Researcher: The starting design is a nanobody against the flagellar biosynthesis protein FlgN from Enterobacterales, with each chain numbered sequentially.

Target: MENLRSILTKIEDTMVELEAILAEEMNQLRRPQINPVSLQIVADTKSRLLSTISYYDELRRQEELRLNLEAPYYQNAAFSRSWKNITERVTSANQYNQNIYSLLDIHMQKINNLKTIVNKAENGTALYSQDGQSRAGRSGKVYNFSI

Starting nanobody: QVQLVESGGGLVQAGDSLRLSCAASGRTSSIYAMAWFRQAPGKEREFVAAIYWSDDFTYYADSVRGRFTISKDNAKNTVNLRMNSLKSEDTAIYYCAAGESIFNLGLRNPEAYDYWGQGTQVTVSS

In silico complex, binder last:
Amino acid sequence: MENLRSILTKIEDTMVELEAILAEEMNQLRRPQINPVSLQIVADTKSRLLSTISYYDELRRQEELRLNLEAPYYQNAAFSRSWKNITERVTSANQYNQNIYSLLDIHMQKINNLKTIVNKAENGTALYSQDGQSRAGRSGKVYNFSI
Amino acid sequence: QVQLVESGGGLVQAGDSLRLSCAASGRTSSIYAMAWFRQAPGKEREFVAAIYWSDDFTYYADSVRGRFTISKDNAKNTVNLRMNSLKSEDTAIYYCAAGESIFNLGLRNPEAYDYWGQGTQVTVSS
Repeated sequence: MENLRSILTKIEDTMVELEAILAEEMNQLRRPQINPVSLQIVADTKSRLLSTISYYDELRRQEELRLNLEAPYYQNAAFSRSWKNITERVTSANQYNQNIYSLLDIHMQKINNLKTIVNKAENGTALYSQDGQSRAGRSGKVYNFSI
Repeated sequence: QVQLVESGGGLVQAGDSLRLSCAASGRTSSIYAMAWFRQAPGKEREFVAAIYWSDDFTYYADSVRGRFTISKDNAKNTVNLRMNSLKSEDTAIYYCAAGESIFNLGLRNPEAYDYWGQGTQVTVSS
């Protein structure tokens, strides 16, 4: 009982941190120009929090089996309240994620448009590379792996 | 383990409605979210709709929002997809998916789901 309470508390506290990092991820993606270093730090923090949540969720499932309990813990008012708080935060986190995916799609469309412009310029100006050899040596490091 | 079985697919005319069902069996108490995905020939599997098991939170792909409705029946361990105003672009194999993690934050991401049905074909003729 007390171990499961501790696990649920840890999950809830970690969800609070995850919501904060998701809000920051969304704010960074709303900027006109993305700062890749800042976004990477946010992404790394998000990954750590998700790993922590996954670890404690597995411990929670093991305690359910040991105690013969099952989420949403209808027979225990304290666990039921904790679970409801957790699921409300998961819903909020998913709403942040949906906004993040929409923002990412906008940025991916910009990148794809730029690639189209660059590819058209390369195709329109010819396939000449500056090295004059096969296209495989274009980067100036001629590591041809022909078989 | 959890097994998912889709039903309700078929051939319909553009503008028609169709209802898909997905029955979950086995250790269903571990399921926290269920979703529908679809895959047209030669295309990648794409997200359609998802529902959380505990609080009925729903999410839809933009291409189906307003036309499709996901719902669940906890007593039968089923999730349903009501598809209205079907278009030829909706032609695909529809897959039911279920996730065991309460923290399935990537509802659109197929890698977030642990169990998959074998699919049911939906064909919309013009």

How does it sit?

Modeller: Every structure and every effect on binding here is computed, not measured. The nanobody lies against FlgN's helices. In CDR3, Phe103 nestles among the target's Ile11, Met15, Ile53, Asp57, Ile86 and Val90, while Ile102 covers Trp83, Thr87 and Val90. The binder's Leu105 reaches Leu18, Leu50 and Ala93, Leu107 rests on Asn94, Arg108 lies against Tyr101, and Glu100 forms a salt bridge with Arg61.

From CDR2, Tyr52, Asp55, Phe57 and Tyr59 line the target's stretch from Val90 to Gln98. In CDR1, Tyr32 leans on the target's Trp83.

Researcher: The first step is S29T/Y32F. Will it let the binder engage the target more strongly?

Modeller: No, about as strongly, by prediction. In CDR1, Thr29 grazes the target's Glu70 just as serine does. Phe32, lacking the hydroxyl, leaves the target's Trp83 and only brushes Val90, so that packing seems dispensable here. The starting design remains the incumbent, our best so far.

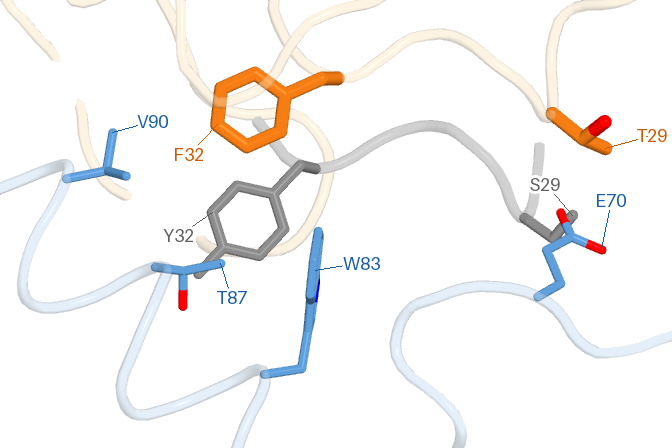
S29T/Y32F near the target's Glu70, Trp83, Thr87 and Val90, with old side chains gray, new ones orange and target residues blue. Here and below, any dashes link polar atoms that lie close in one sampled model; the text counts only contacts that most of the models share.

Researcher: Can the S30D/F103Y variant out-bind the incumbent?

Modeller: No, it is predicted to fall short, and it has no reliable pose. Ser30 in CDR1 only skims the target's Arg61, whereas Phe103 occupies a largely hydrophobic pocket. Burying a hydroxyl there could be costly, but this step can't separate the replacements.

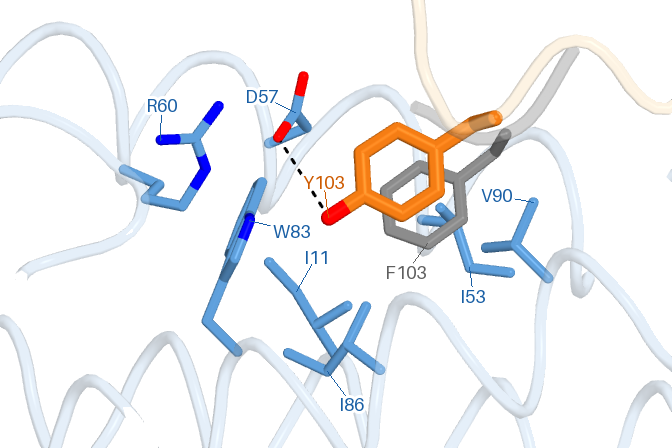
F103Y among the target's Ile11, Ile53, Asp57, Ile86 and Val90.

Researcher: Claim: the F103L variant is a better binder than the incumbent. Agree or disagree?

Modeller: Disagree; it is expected to bind worse. No trustworthy placement emerges. Leucine is hydrophobic too, but smaller and branched, so I infer that the pocket needs the size and flat shape of phenylalanine.

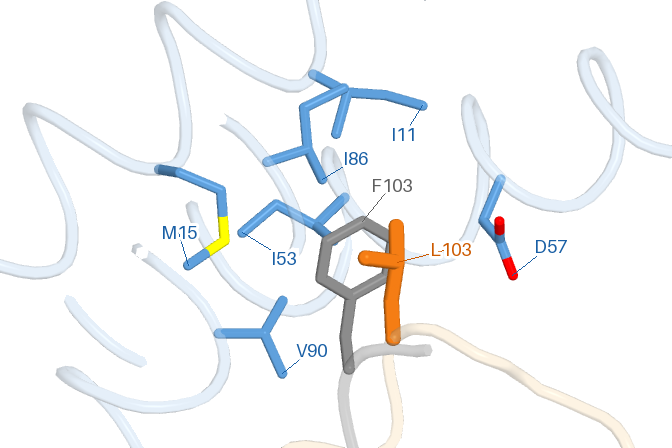
F103L with the target's Ile11, Met15, Ile53, Ile86 and Val90.

Researcher: What happens to binding if we go with Y52I?

Modeller: Nothing really; predicted binding is roughly unchanged. Tyr52 in CDR2 sits against the target's Val90 and Asn94 and hydrogen-bonds to the latter, while isoleucine just grazes Asn94. The binder's Tyr32 and Leu107 lose packing too, though Tyr59 moves onto Asn94. Apparently the ring isn't essential. The incumbent stays.

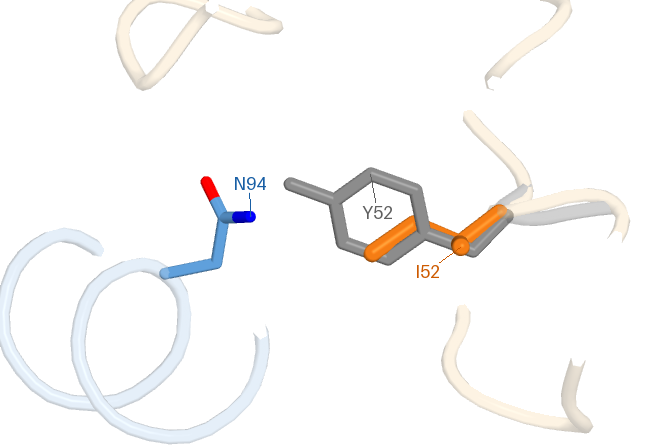
Y52I beside the target's Asn94, with the old binder laid onto the new pose.

Researcher: Will D56G let the binder engage the target more strongly?

Modeller: No, the modelled strength is about the same. Neither aspartate nor glycine makes a lasting target contact from this CDR2 position. The binder's Tyr32 slips off Trp83 and Ile102 off Val90, at no evident cost. We leave it behind.

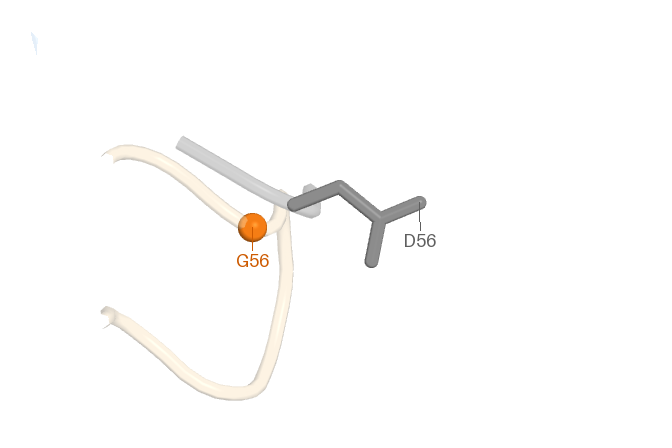
D56G, with no target residue close enough to be drawn.

Researcher: Can the S101F variant out-bind the incumbent?

Modeller: No, it falls short in the prediction. Ser101 in CDR3 lightly touches the target's Asp57 and Arg61, and with phenylalanine the pose becomes uncertain. A bulky, nonpolar ring probably fits poorly beside those charged side chains.

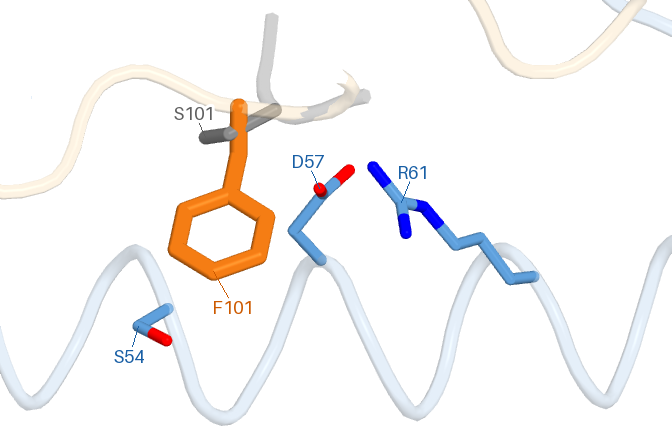
S101F near the target's Ser54, Asp57 and Arg61, with the variant laid onto the earlier design's pose.

Researcher: Claim: the S30D/G106H variant is a better binder than the incumbent. Agree or disagree?

Modeller: Disagree; it's predicted to be about equal, so neither is kept. Asp30 loses serine's faint contact with the target's Arg61. In CDR3, Gly106 brushes the target's Asn97 and Tyr101, and histidine adds only glancing contact with Lys46 and Leu50. Since S30D is tolerated here, F103Y looks the likelier cause of the earlier drop.

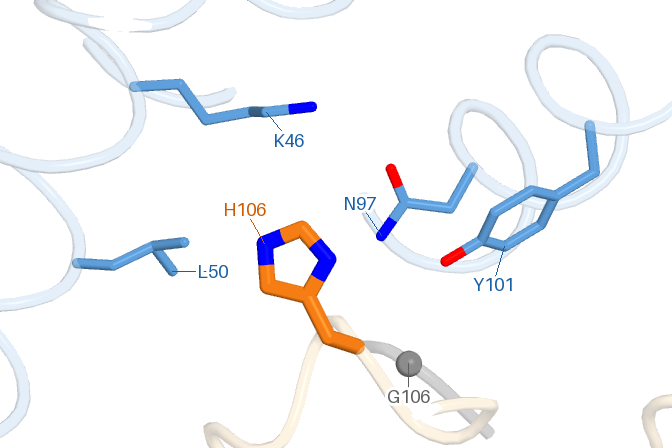
G106H near the target's Lys46, Leu50, Asn97 and Tyr101.

Researcher: What happens to binding if we go with Y59N/N104Y?

Modeller: Predicted binding gets weaker, with no dependable pose. Asparagine removes the CDR2 ring that lies on the target's Gln98, while tyrosine adds bulk at a CDR3 position that has no persistent target contact. Lost packing or a disturbed loop could each be responsible.

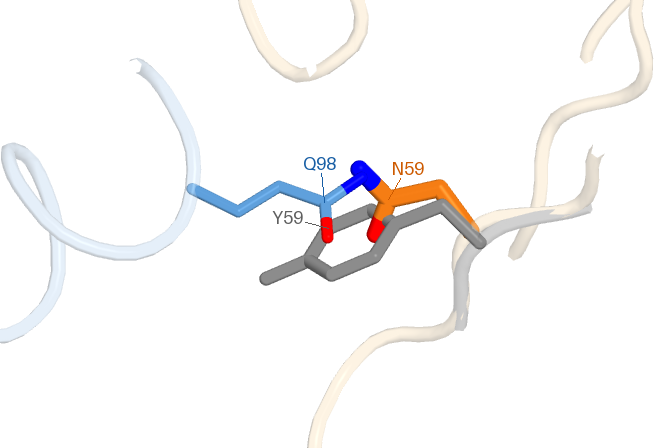
Y59N beside the target's Gln98, with the variant laid onto the earlier design's pose.

Researcher: Will Y52L/S101N let the binder engage the target more strongly?

Modeller: Yes, far more strongly in the prediction, and this becomes the incumbent. Leu52 settles against the target's Thr91, giving up tyrosine's contacts with Val90 and Asn94. Asn101 skims the target's Asp57 but no longer Arg61, and the binder's Leu105 leaves Leu18 and Leu50. Leucine may suit threonine's methyl group, but the contacts don't explain so large a gain, and neither replacement can take the credit alone.

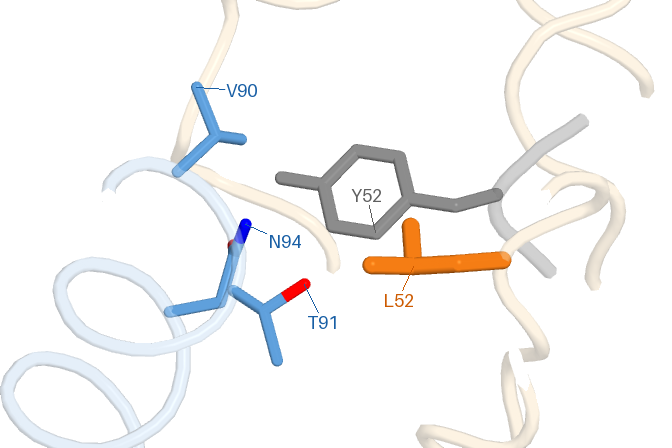
Y52L with the target's Val90, Thr91 and Asn94.

Researcher: Can the D55S/N101D variant out-bind the new incumbent?

Modeller: No, it is predicted to tie, and we keep neither. Ser55 in CDR2 preserves aspartate's hydrogen bond to the target's Thr91 and also packs against it. Asp101 brings a negative charge close to the target's Asp57, and the binder's Leu107 loses Asn94. A gain and a penalty may be cancelling.

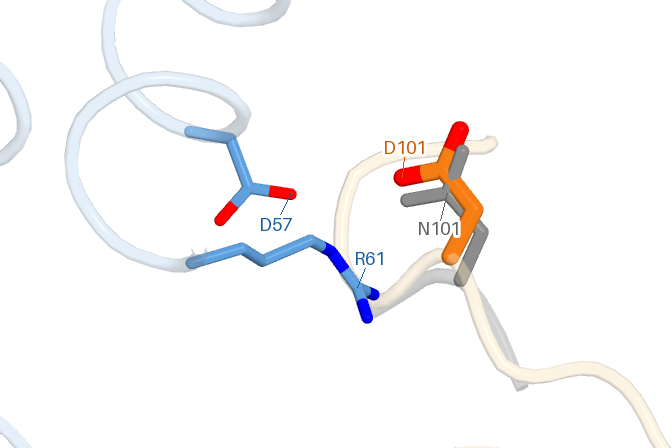
N101D near the target's Asp57 and Arg61.

Researcher: Claim: the G99N variant is a better binder than the incumbent. Agree or disagree?

Modeller: Agree, it is predicted to bind better and is carried forward. Neither glycine nor asparagine holds a target contact from this CDR3 position, yet the pose shifts. The binder's Tyr32 now packs against Thr87 and hydrogen-bonds to both the side chain and backbone of Thr91. In exchange, the binder's Asp55 releases Thr91, Phe57 leaves Asn94, and Ile102 leaves Thr87. The benefit seems indirect, perhaps because replacing a flexible glycine reshapes the loop.

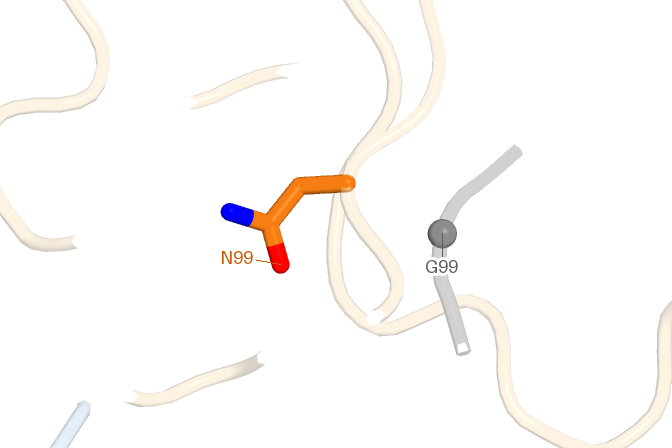
G99N, with no target residue near enough to be drawn.

Researcher: What happens to binding if we now go with N101D alone?

Modeller: Binding is expected to get weaker. Neutral Asn101 brushes the target's Asp57 and Arg61, whereas aspartate sets a like charge beside Asp57. The pose shifts, restoring the contacts that the binder's Asp55, Phe57 and Ile102 just gave up, but Tyr32 loses Thr87, Val90 and the backbone of Thr91. Repulsion is a plausible cause. The earlier tie came with D55S and without Asn99, either of which could have masked it.

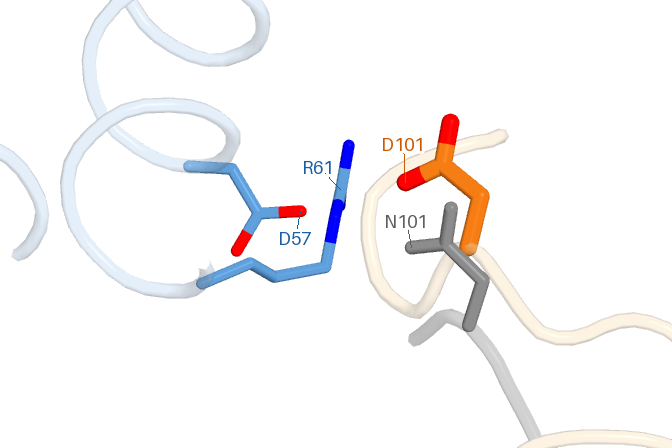
N101D alongside the target's Asp57 and Arg61.

Researcher: Will I102R/N109R let the binder engage the target more strongly?

Modeller: No, much less strongly by prediction, and the pose is unreliable. Both are in CDR3, where Ile102 covers the target's Trp83 and Val90 and Asn109 has no steady partner. A long, charged side chain on that hydrophobic patch is my suspect, though the pair can't establish it.

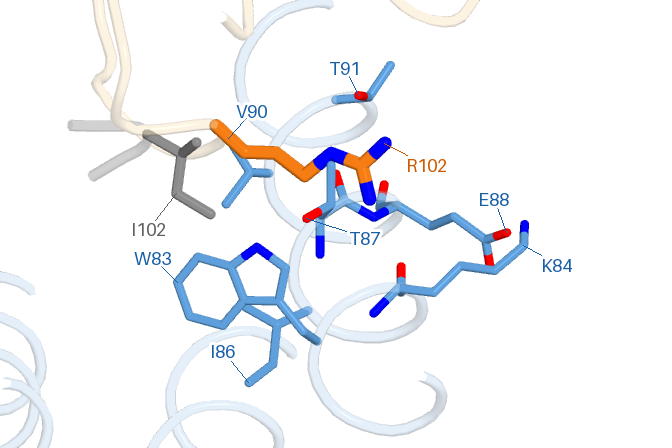
I102R near the target's Trp83, Lys84, Thr87 and Val90, with the variant laid onto the earlier design's pose.

Researcher: Can the L107H variant out-bind the incumbent?

Modeller: No, it is predicted to fall far short. Leu107 in CDR3 rests on the target's Asn94, and histidine yields no credible pose. Its rigid, polar ring may not fit leucine's space. Some earlier variants lose this contact and still tie, so leucine may also be supporting the loop itself.

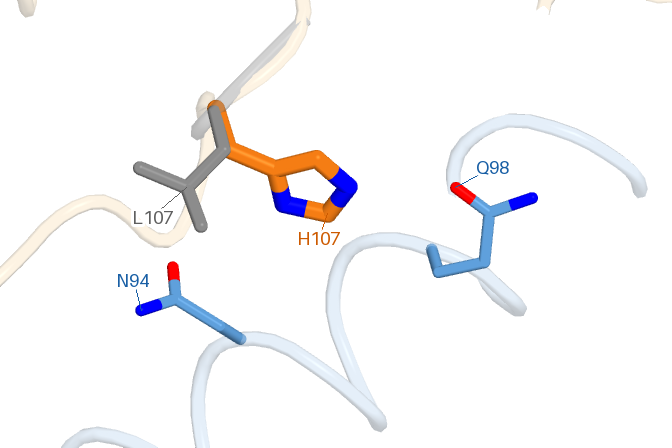
L107H near the target's Asn94 and Gln98, with the variant laid onto the earlier design's pose.

Researcher: Claim: the F57Y/F103Y variant is a better binder than the incumbent. Agree or disagree?

Modeller: Disagree; it is expected to bind far worse, with no settled placement. Each ring gains a hydroxyl: Phe57 lies on the target's Thr91 and Gln95, and Phe103 fills the pocket, which now includes Trp83. Both variants containing Tyr103 lose ground, which suggests the pocket dislikes a polar tip, although F103Y is never isolated.

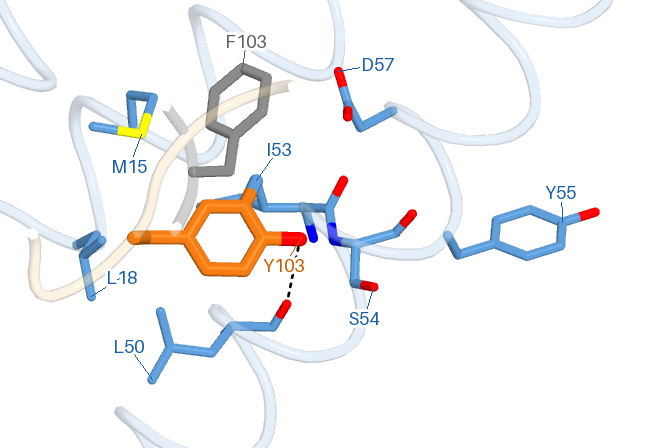
F103Y near the target's Met15, Leu18, Leu50, Ile53 and Asp57.

Researcher: What happens to binding if we go with N109R alone?

Modeller: Predicted binding improves, and this becomes the incumbent. Where asparagine has no lasting contact, arginine reaches Ile147 in a target loop, packing against it and hydrogen-bonding to its backbone. Its length and hydrogen-bond donors seem well suited to that distant partner. This also points to I102R as the main trouble in the earlier pair.

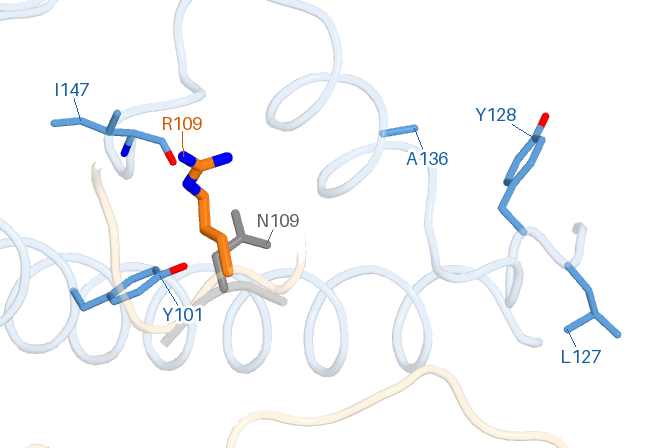
N109R with the target's Tyr101, Leu127, Tyr128, Ala136 and Ile147.

Researcher: Which design is best overall?

Modeller: The one carrying Y52L/G99N/S101N/N109R. It has a confidently modelled interface and is predicted to bind far better than the start.

Final nanobody: QVQLVESGGGLVQAGDSLRLSCAASGRTSSIYAMAWFRQAPGKEREFVAAILWSDDFTYYADSVRGRFTISKDNAKNTVNLRMNSLKSEDTAIYYCAANENIFNLGLRRPEAYDYWGQGTQVTVSS

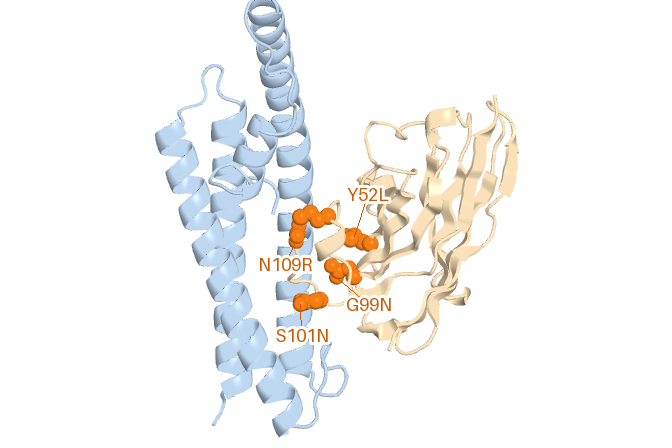
The whole final complex, with the target pale blue, the binder pale orange and side chains that differ from the start as orange spheres.

Researcher: What does this target want from a binder?

Modeller: The predictions favor a hydrophobic core in CDR3: phenylalanine at 103 in the pocket around the target's Ile11, Met15, Ile53 and Ile86, isoleucine at 102 over Trp83 and Val90, and leucine at 107 against Asn94.

Along the helix bearing the target's Thr91, they favor Tyr32 for packing and hydrogen bonds, with Leu52 beside Phe57, while Tyr59 retains its hold on Gln98. Leu52's benefit appears only together with Asn101, a modest, neutral residue near the target's Asp57. Asparagine at binder position 99 seems to help by adjusting the pose, and arginine at 109 extends the interface to the target's Ile147.

They argue against leucine at 103, histidine at 107, and a bulky ring or negative charge at 101. Tyrosine at 103 and arginine at 102 also look best avoided, though that evidence comes from paired replacements.